The nanobody in this example covers a mixed surface on a bacterial polyketide cyclase/dehydrase. Helices and a connecting loop offer a largely hydrophobic patch, while neighbouring strands add aromatic and polar side chains and lead into an acidic loop. All structures and binding effects described here are inferred by computation rather than observed in experiments.

Target sequence: MYPFDISHPIKGKASVEINKPVDEVFRFVGEHFFDNYPKWALEVSEFNLLTGKQVFVGAKAKQIRQDQDEKVESVFEVSEFEPPQKVTLKAVDASFRNTYRFSAKAGQDVTELEYSFEILELEPFMWPFEHSIRTAIEEGAEHTVENIKNLMDEELDCQRLTDRAI

Starting binder: QLQLVESGGGLVQPGGSLRLSCEASGSNLRVDSNAWYRQAPGKQRELVAWILRDGTSDYADSVKGRFTISRDNAKNTVYLQMNSLRPEDTAIYYCAAWTRNGFLGKVHWGKGTPVTVSS

Modelled complex:
């Protein structure tokens, strides 16, 4: 719907099933977030850690995302870190956050990964574009979880093959 | 670069009609949604109407029933048909377009076209 009073956050989310145990997925995405994030966030052209490699509530990193004609710099901070179930990052100087949620499925060998992106407050001049922005966020969330799934399958498989010493 | 060019503004008497056009050019970027804004002297810019690529649209209460937004996707052009114009519709009318480039998209603005409704 098209409201002129937009007090609700705009949220997009997507889920994927990864054929790995939840502790393994959380280790890759959550515990090693600062090592791995640029591998699935392909528009990130620069990524600088501000508090080191360890992930904890308060840890920060700076990223530059490049969109053809523009670079957008942002700093984000880990605001929730609940192994093995959740990690949340928030923008330091903007009104958005993203959450990765993990749950075990089909016994313990499959993980459901849910990613959500929230815009907590949309500037008034952007209100007519809310529907388009929501669609873009939903598609971006889908790409995020698919990229992570592809990395988990490919990276772990490649590592196991390499370890078998061909 | 995507450029937006408005046309069709001018001077009209109360009760008259005008049709504004906004043509997007200079880029192959797909325009996913459009909006018209207006700004009267001494006032803040306000939303008039918006339209999605599939034709879904909505209007500010002050213009509903009098104004119609439409788009021609083949021409990359959005229109604002303004009927039963009133002096309070006097403003500079701005076209805006949202394109999905990058993660969160980008808003593009035209330079505006003046509309004066006066005897």
């Amino acid at each position: 719907m098209y409201p002129f009073d937009i007090s609700h956050p705009i949220k997009g989310k997507a889920s994927v099933e990864i054929n790995k145990p939840v502790d393994e997925v959380f280790r890759f995405v959550g515990e090693h977030f600062f090592d791995n994030y640029p591998k699935w966030a392909l528009e990130v052209s620069e990524f600088n850690l501000l508090t080191g490699k360890q992930v904890f509530v308060g840890a920060k990193a700076k990223q530059i995302r490049q969109d053809q004609d523009e670079k957008v710099e942002s700093v984000f901070e880990v605001s929730e870190f609940e192994p093995p179930q959740k990690v949340t990052l928030k923008a330091v100087d903007a009104s958005f956050r993203n959450t990765y949620r993990f749950s075990a499925k089909a016994g313990q060998d499959v993980t459901e990964l849910e990613y959500s992106f929230e815009i907590l407050e949309l500037e008034p001049f952007m209100w007519p574009f809310e529907h388009s922005i929501r669609t873009a966020i939903e598609e971006g969330a889908e790409h995020t979880v698919e990229n992570i799934k592809n990395l988990m399958d490919e990276e772990l498989d490649c590592q196991r093959l390499t370890d078998r010493a061909i | 670069q995507l450029q937006l060019v408005e046309s069709g503004g001018g001077l009209v008497q109360p009760g008259g009609s005008l049709r504004l056009s906004c043509e997007a050019s200079g880029s192959n970027l797909r325009v996913d949604s459009n909006a018209w804004y207006r700004q009267a002297p001494g006032k803040q810019r306000e939303l008039v109407a918006w339209i999605l690529r599939d034709g879904t649209s909505d209007y500010a209460d002050s213009v509903k029933g009098r104004f119609t937004i439409s788009r021609d996707n083949a021409k990359n052009t959005v229109y604002l048909q303004m009927n039963s114009l009133r002096p309070e519709d006097t403003a500079i009318y701005y076209c805006a377009a949202w394109t999905r480039n990058g993660f969160l998209g980008k808003v593009h603005w035209g330079k505006g076209t003046p509309v004066t409704v006066s005897s």

Residues are numbered sequentially along each chain, not by an antibody scheme. Each step mutates the best design so far.

We begin with N28T in CDR1, where the asparagine has no lasting contact with the target. The N28T variant is predicted to be a stronger binder than the starting design, and it is carried forward. The threonine finds no steady partner either, so the effect may be indirect. Elsewhere, binder L47, R100 and V107 gain contacts with target P3, R164 and F125, respectively, while binder Q1 loses its hydrogen bond to target D69.

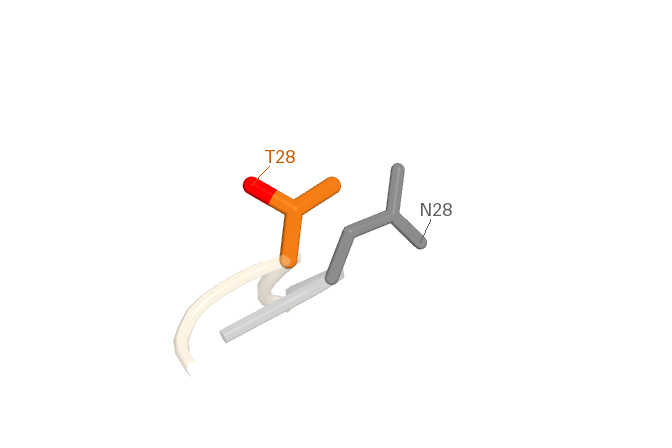
N28T is shown with the old side chain gray and the new one orange; target residues, blue in close-ups, are too distant to appear here. In every panel, a dashed line is a polar contact in that particular model; some don't hold up in repeat predictions, and the text doesn't count them.

K106H replaces a CDR3 lysine that forms a salt bridge with target E70. With K106H in place, the binder is expected to underperform the best design so far. Histidine still rests against E70, but it is mostly uncharged at neutral pH and probably offers the carboxylate less attraction.

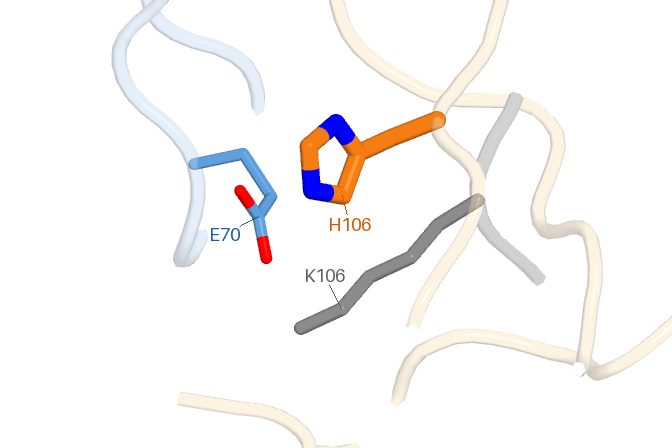
K106H is shown beside target E70.

In CDR2, D58T changes an aspartate that lies against target F4. The computed consequence is that binding worsens. Threonine leans on target P3 instead, an exchange that does not by itself explain the loss.

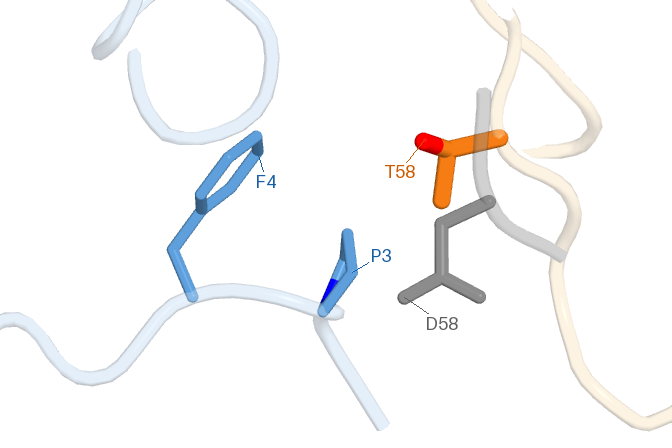
D58T is shown with target P3 and F4.

The next step combines D32E and S33Y in CDR1 with N101R in CDR3. Binder D32 grazes target S132, S33 hydrogen-bonds to it, and N101 brushes target D67, E70 and R164. Predicted binding goes down sharply, and the binder cannot be placed reliably. A tyrosine may be too large for the serine's niche, although any of the mutations could be responsible.

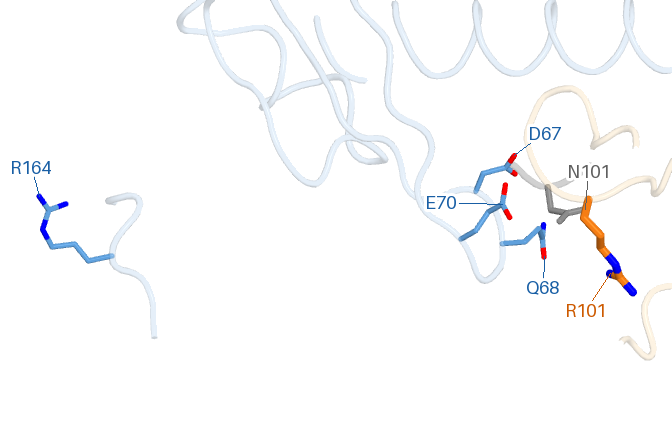
N101R is shown with target D67, Q68, E70 and R164.

V107D alters a CDR3 valine nestled against target F125, M126 and F129. Owing to V107D, the modelled complex weakens greatly, and no dependable binding geometry emerges. The likely cause is the cost of stripping water from a carboxylate among nonpolar side chains.

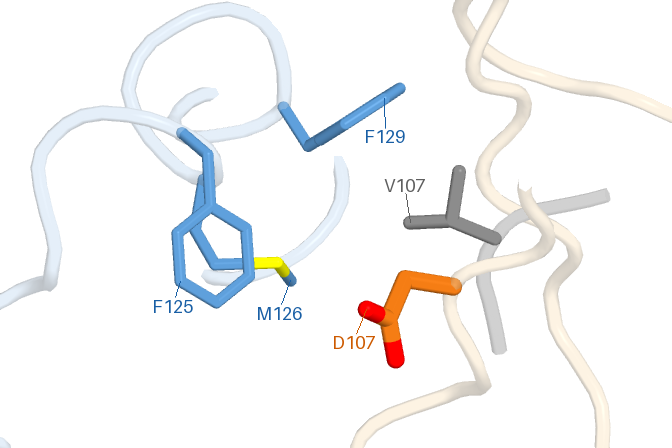
V107D is shown with target F125, M126 and F129.

D58S, N101K and G102S come together. Binder D58 touches target F4, N101 skims the acidic loop, and G102 in CDR3 hydrogen-bonds through its backbone to target D67. This variant's predicted affinity sinks far below that of the best design so far, and its position on the target is uncertain. Glycine may permit a turn that serine resists, but this step does not isolate that effect.

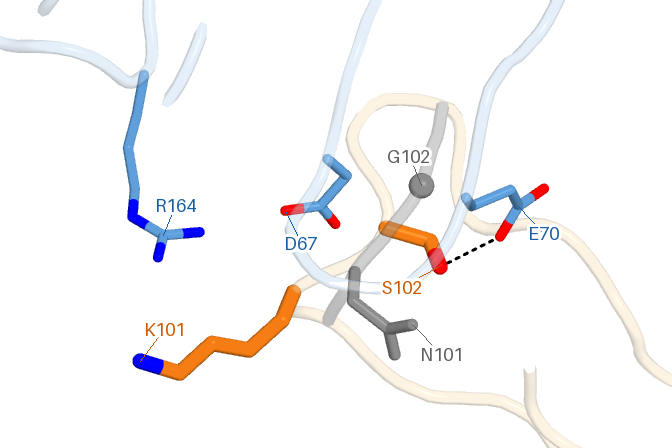
G102S and N101K are shown with target D67, E70 and R164.

L104I reshapes a CDR3 leucine that sits against target F96, F117 and I119. The variant is computed to be a stronger binder, so L104I joins N28T in the best design so far. Isoleucine keeps F117 and I119 and trades F96 for target M126. Binder S27, F103 and W109 also gain contacts with target D69, S74 and F125, respectively, while those with target P3 and R164 lapse. Branching nearer the backbone may suit this hydrophobic patch better.

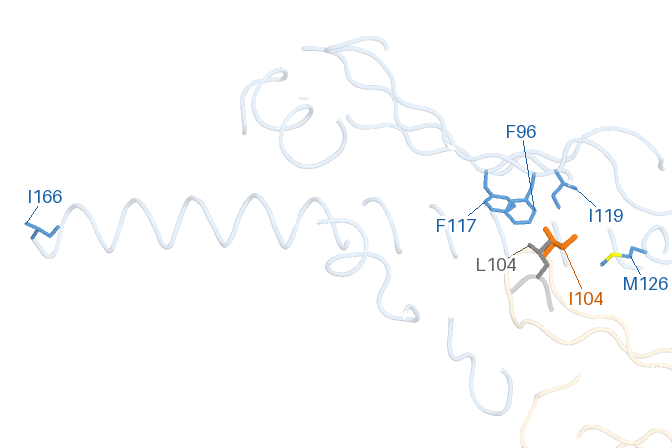
L104I is shown with target F96, F117, I119, M126 and I166.

N34L replaces a CDR1 asparagine that only just reaches target F129. With N34L in place, the binder is predicted to underperform the best design so far by a wide margin. Leucine makes no persistent contact, and binder S27 loses its hydrogen bond to target D69. The asparagine may help to shape CDR1, since the contacts alone hardly explain so large a drop.

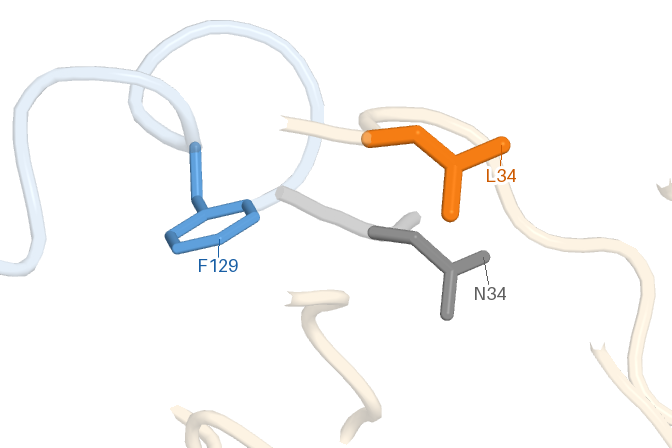
N34L is shown near target F129.

Y59I changes a CDR2 tyrosine in glancing contact with target F4. The modelled result is that binding holds, and the mutation is not adopted. Isoleucine has no regular target partner, which suggests that the ring contributes little.

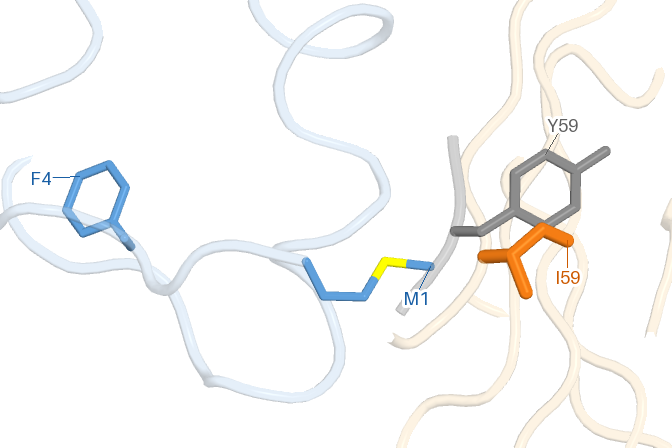
Y59I is shown with target M1 and F4.

A35L in CDR1 is tried with W98N and F103L in CDR3. Binder A35 meets target P128 and F129, and W98 covers target F129, S132 and I133. Binder F103 lies across target Q63, R65, V72, S74, F96 and F117. Computed binding falls steeply, leaving no trustworthy arrangement of the complex. Crowding at position 35 and the loss of aromatic surface are both plausible causes.

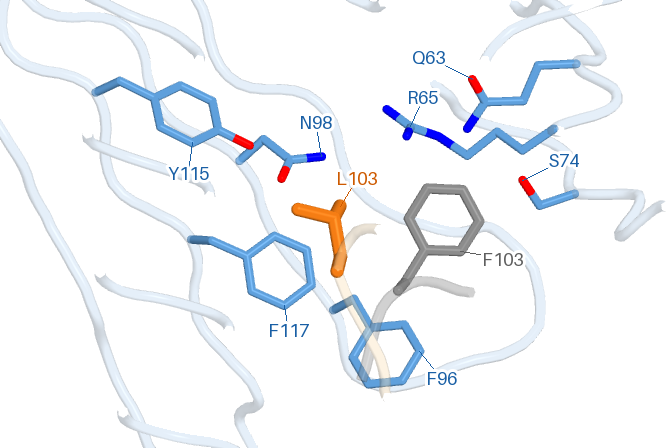
F103L is shown with target residues including Q63, R65, S74, F96 and F117.

Y59V returns to the binder tyrosine that grazes target F4. With this mutation, the complex is expected to stay about as stable as before, and the tyrosine is retained. Like isoleucine, valine makes no lasting contact, again suggesting a peripheral position.

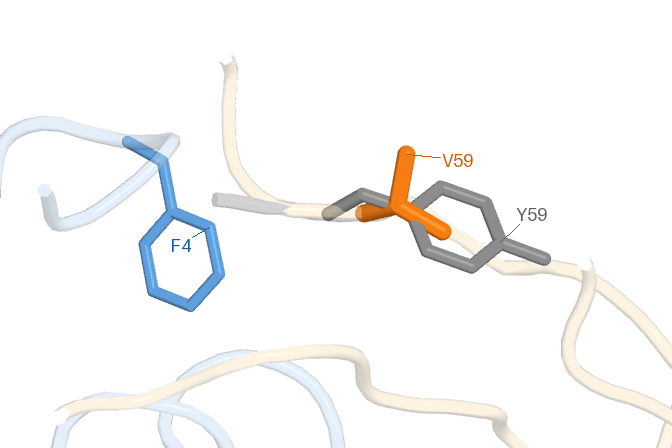
Y59V is shown near target F4.

R100N replaces a CDR3 arginine that lies along target A136 and E139, hydrogen-bonding to the backbone of the former and forming a salt bridge with the latter. Predicted affinity stays roughly level with the best design so far, which keeps its arginine. Asparagine merely brushes target D67 and A136, and some contacts elsewhere fade. New ones, from the binder's G102 backbone to target R65 and from binder K106 to target E70, may compensate.

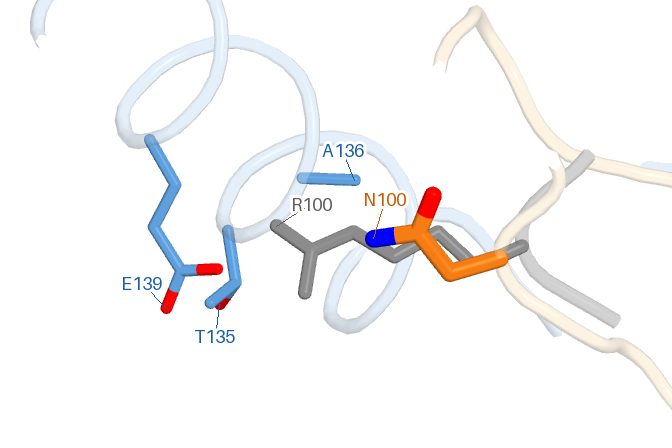
R100N is shown with target T135, A136 and E139.

Another step joins T28Q, A97Y and G102N. By now binder T28 hydrogen-bonds to target D69, while A97 in CDR3 has no steady partner and the G102 backbone bonds to target D67. The variant is predicted to be a much weaker binder than the best design so far, with no well-defined placement. Both variants that replace G102 fare poorly, hinting at a need for its flexibility, but each carries other mutations.

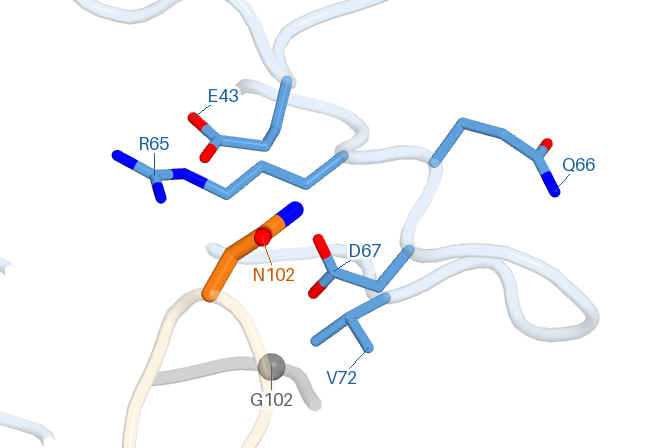
G102N, laid onto the earlier design's pose, is shown with target E43, R65, Q66, D67 and V72.

L52R changes a CDR2 leucine resting on target H131. With L52R in place, the modelled binder underperforms the best design so far. Arginine still meets H131, and the binder gains contacts around target F125, W127 and F129. However, binder F103 lets go of target V72 and S74, and I104 of target M126, so accommodating the arginine may loosen CDR3.

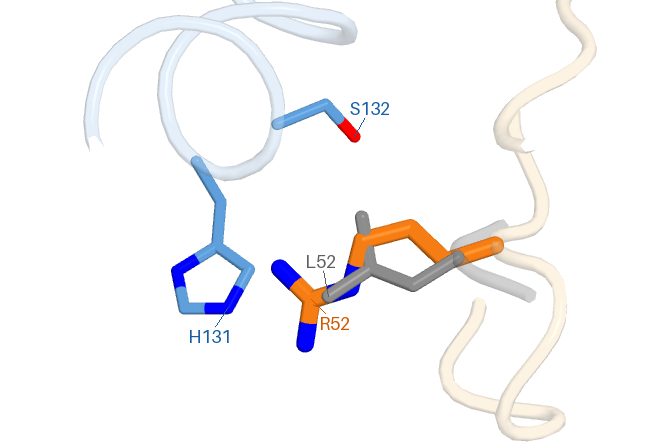
L52R is shown with target H131 and S132.

W50M in CDR2 accompanies A96I and A97D at the base of CDR3. Binder W50 presses on target P128, A96 lightly touches target F129, and A97 makes no regular contact. The predicted consequence is that binding worsens greatly. The binder shifts: methionine meets target F129 and S132, and neither I96 nor D97 engages the target. Binder L29, S33 and A35 lose contacts with target Q68, S132 and P128, respectively. Losing the tryptophan's packing on proline or disturbing the loop's base could each account for this.

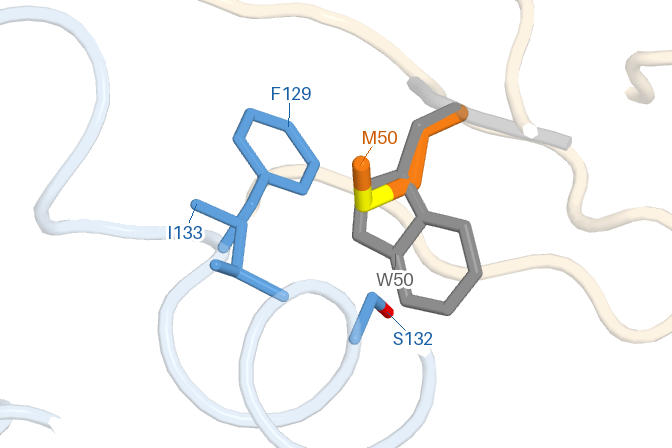
W50M is shown with target F129, S132 and I133, with the old binder laid onto the new pose.

L29V in CDR1 is combined with N101S and F103E. Binder L29 touches target Q68 and E70, N101 touches target D67, and F103 spans the strand surface. Computed binding goes up, and all three mutations are kept. Valine stays on E70, and serine hydrogen-bonds to it. Glutamate hydrogen-bonds to target Q63 while lying against target R65, F96 and F117. Binder T28 and T99 gain hydrogen bonds to target Q68 and E70, respectively, as G102 loses its bond to D67. This rearranged polar network probably helps, though no single mutation can take the credit.

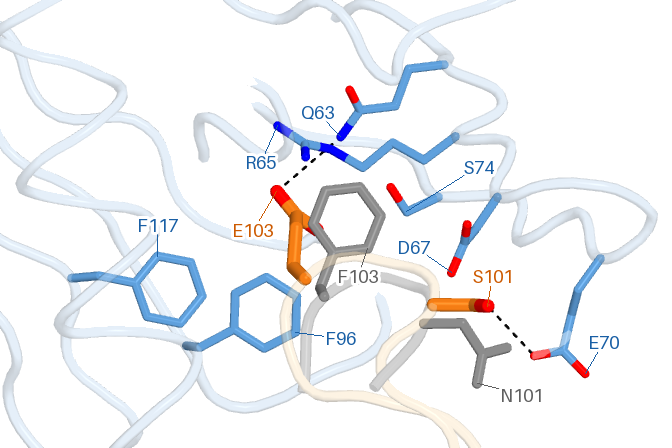
F103E and N101S are shown with target Q63, R65, D67, E70, S74, F96 and F117.

L52I, R100Y and I104F are then made together. Binder L52 rests on target H131, R100 touches target A136 and pairs with E139, and I104 now contacts target F96, F117, I119 and M126. Owing to these mutations, the complex is predicted to weaken greatly. Isoleucine loses H131, tyrosine keeps only A136, and phenylalanine adds target I133. Binder T28 and K106 also lose contacts with the acidic loop. Because R100N is tolerated in an earlier design, the missing salt bridge seems an insufficient explanation, and added bulk or the loss at H131 may matter more.

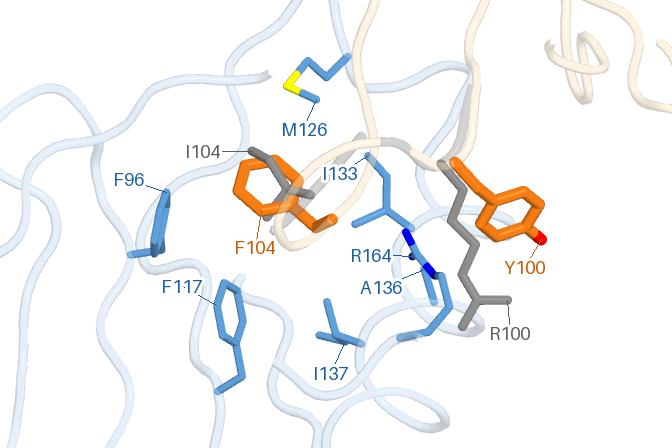
I104F and R100Y are shown with target F96, F117, M126, I133, A136, I137 and R164.

The best design overall carries N28T, L29V, N101S, F103E and L104I. Its interface is modelled with confidence, and it is predicted to bind far better than the starting nanobody.

Final binder: QLQLVESGGGLVQPGGSLRLSCEASGSTVRVDSNAWYRQAPGKQRELVAWILRDGTSDYADSVKGRFTISRDNAKNTVYLQMNSLRPEDTAIYYCAAWTRSGEIGKVHWGKGTPVTVSS

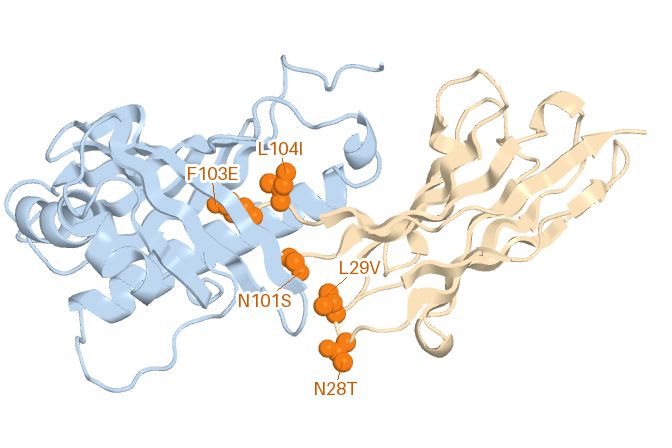
The final complex is shown with the target pale blue, the binder pale orange and the mutated side chains as orange spheres.

Against this target, the predictions favor a closely fitted hydrophobic centre with a polar edge. Binder A35, Y37, W50, W98 and V107 cover the target from F125 to I133, with position 107 best kept nonpolar and a small S33 hydrogen-bonding to target S132. Isoleucine is preferred to leucine at binder position 104, beside target F117 and M126, and leucine to arginine at 52, beside target H131. At the edge, the favored design offers small hydroxyl side chains at 27, 28, 99 and 101 to target Q68, D69 and E70, with lysine at 106 and a glutamate at 103 reaching target Q63.

Binder positions 59 and 100 tolerate the single mutations tried, whereas N34 and D58 are best retained despite their modest contacts. The predictions argue against putting a carboxylate on the patch around target F129 and, less directly, against combinations that remove the interface tryptophans or enlarge the binder's small residues at 33, 35, 96, 97 and 102.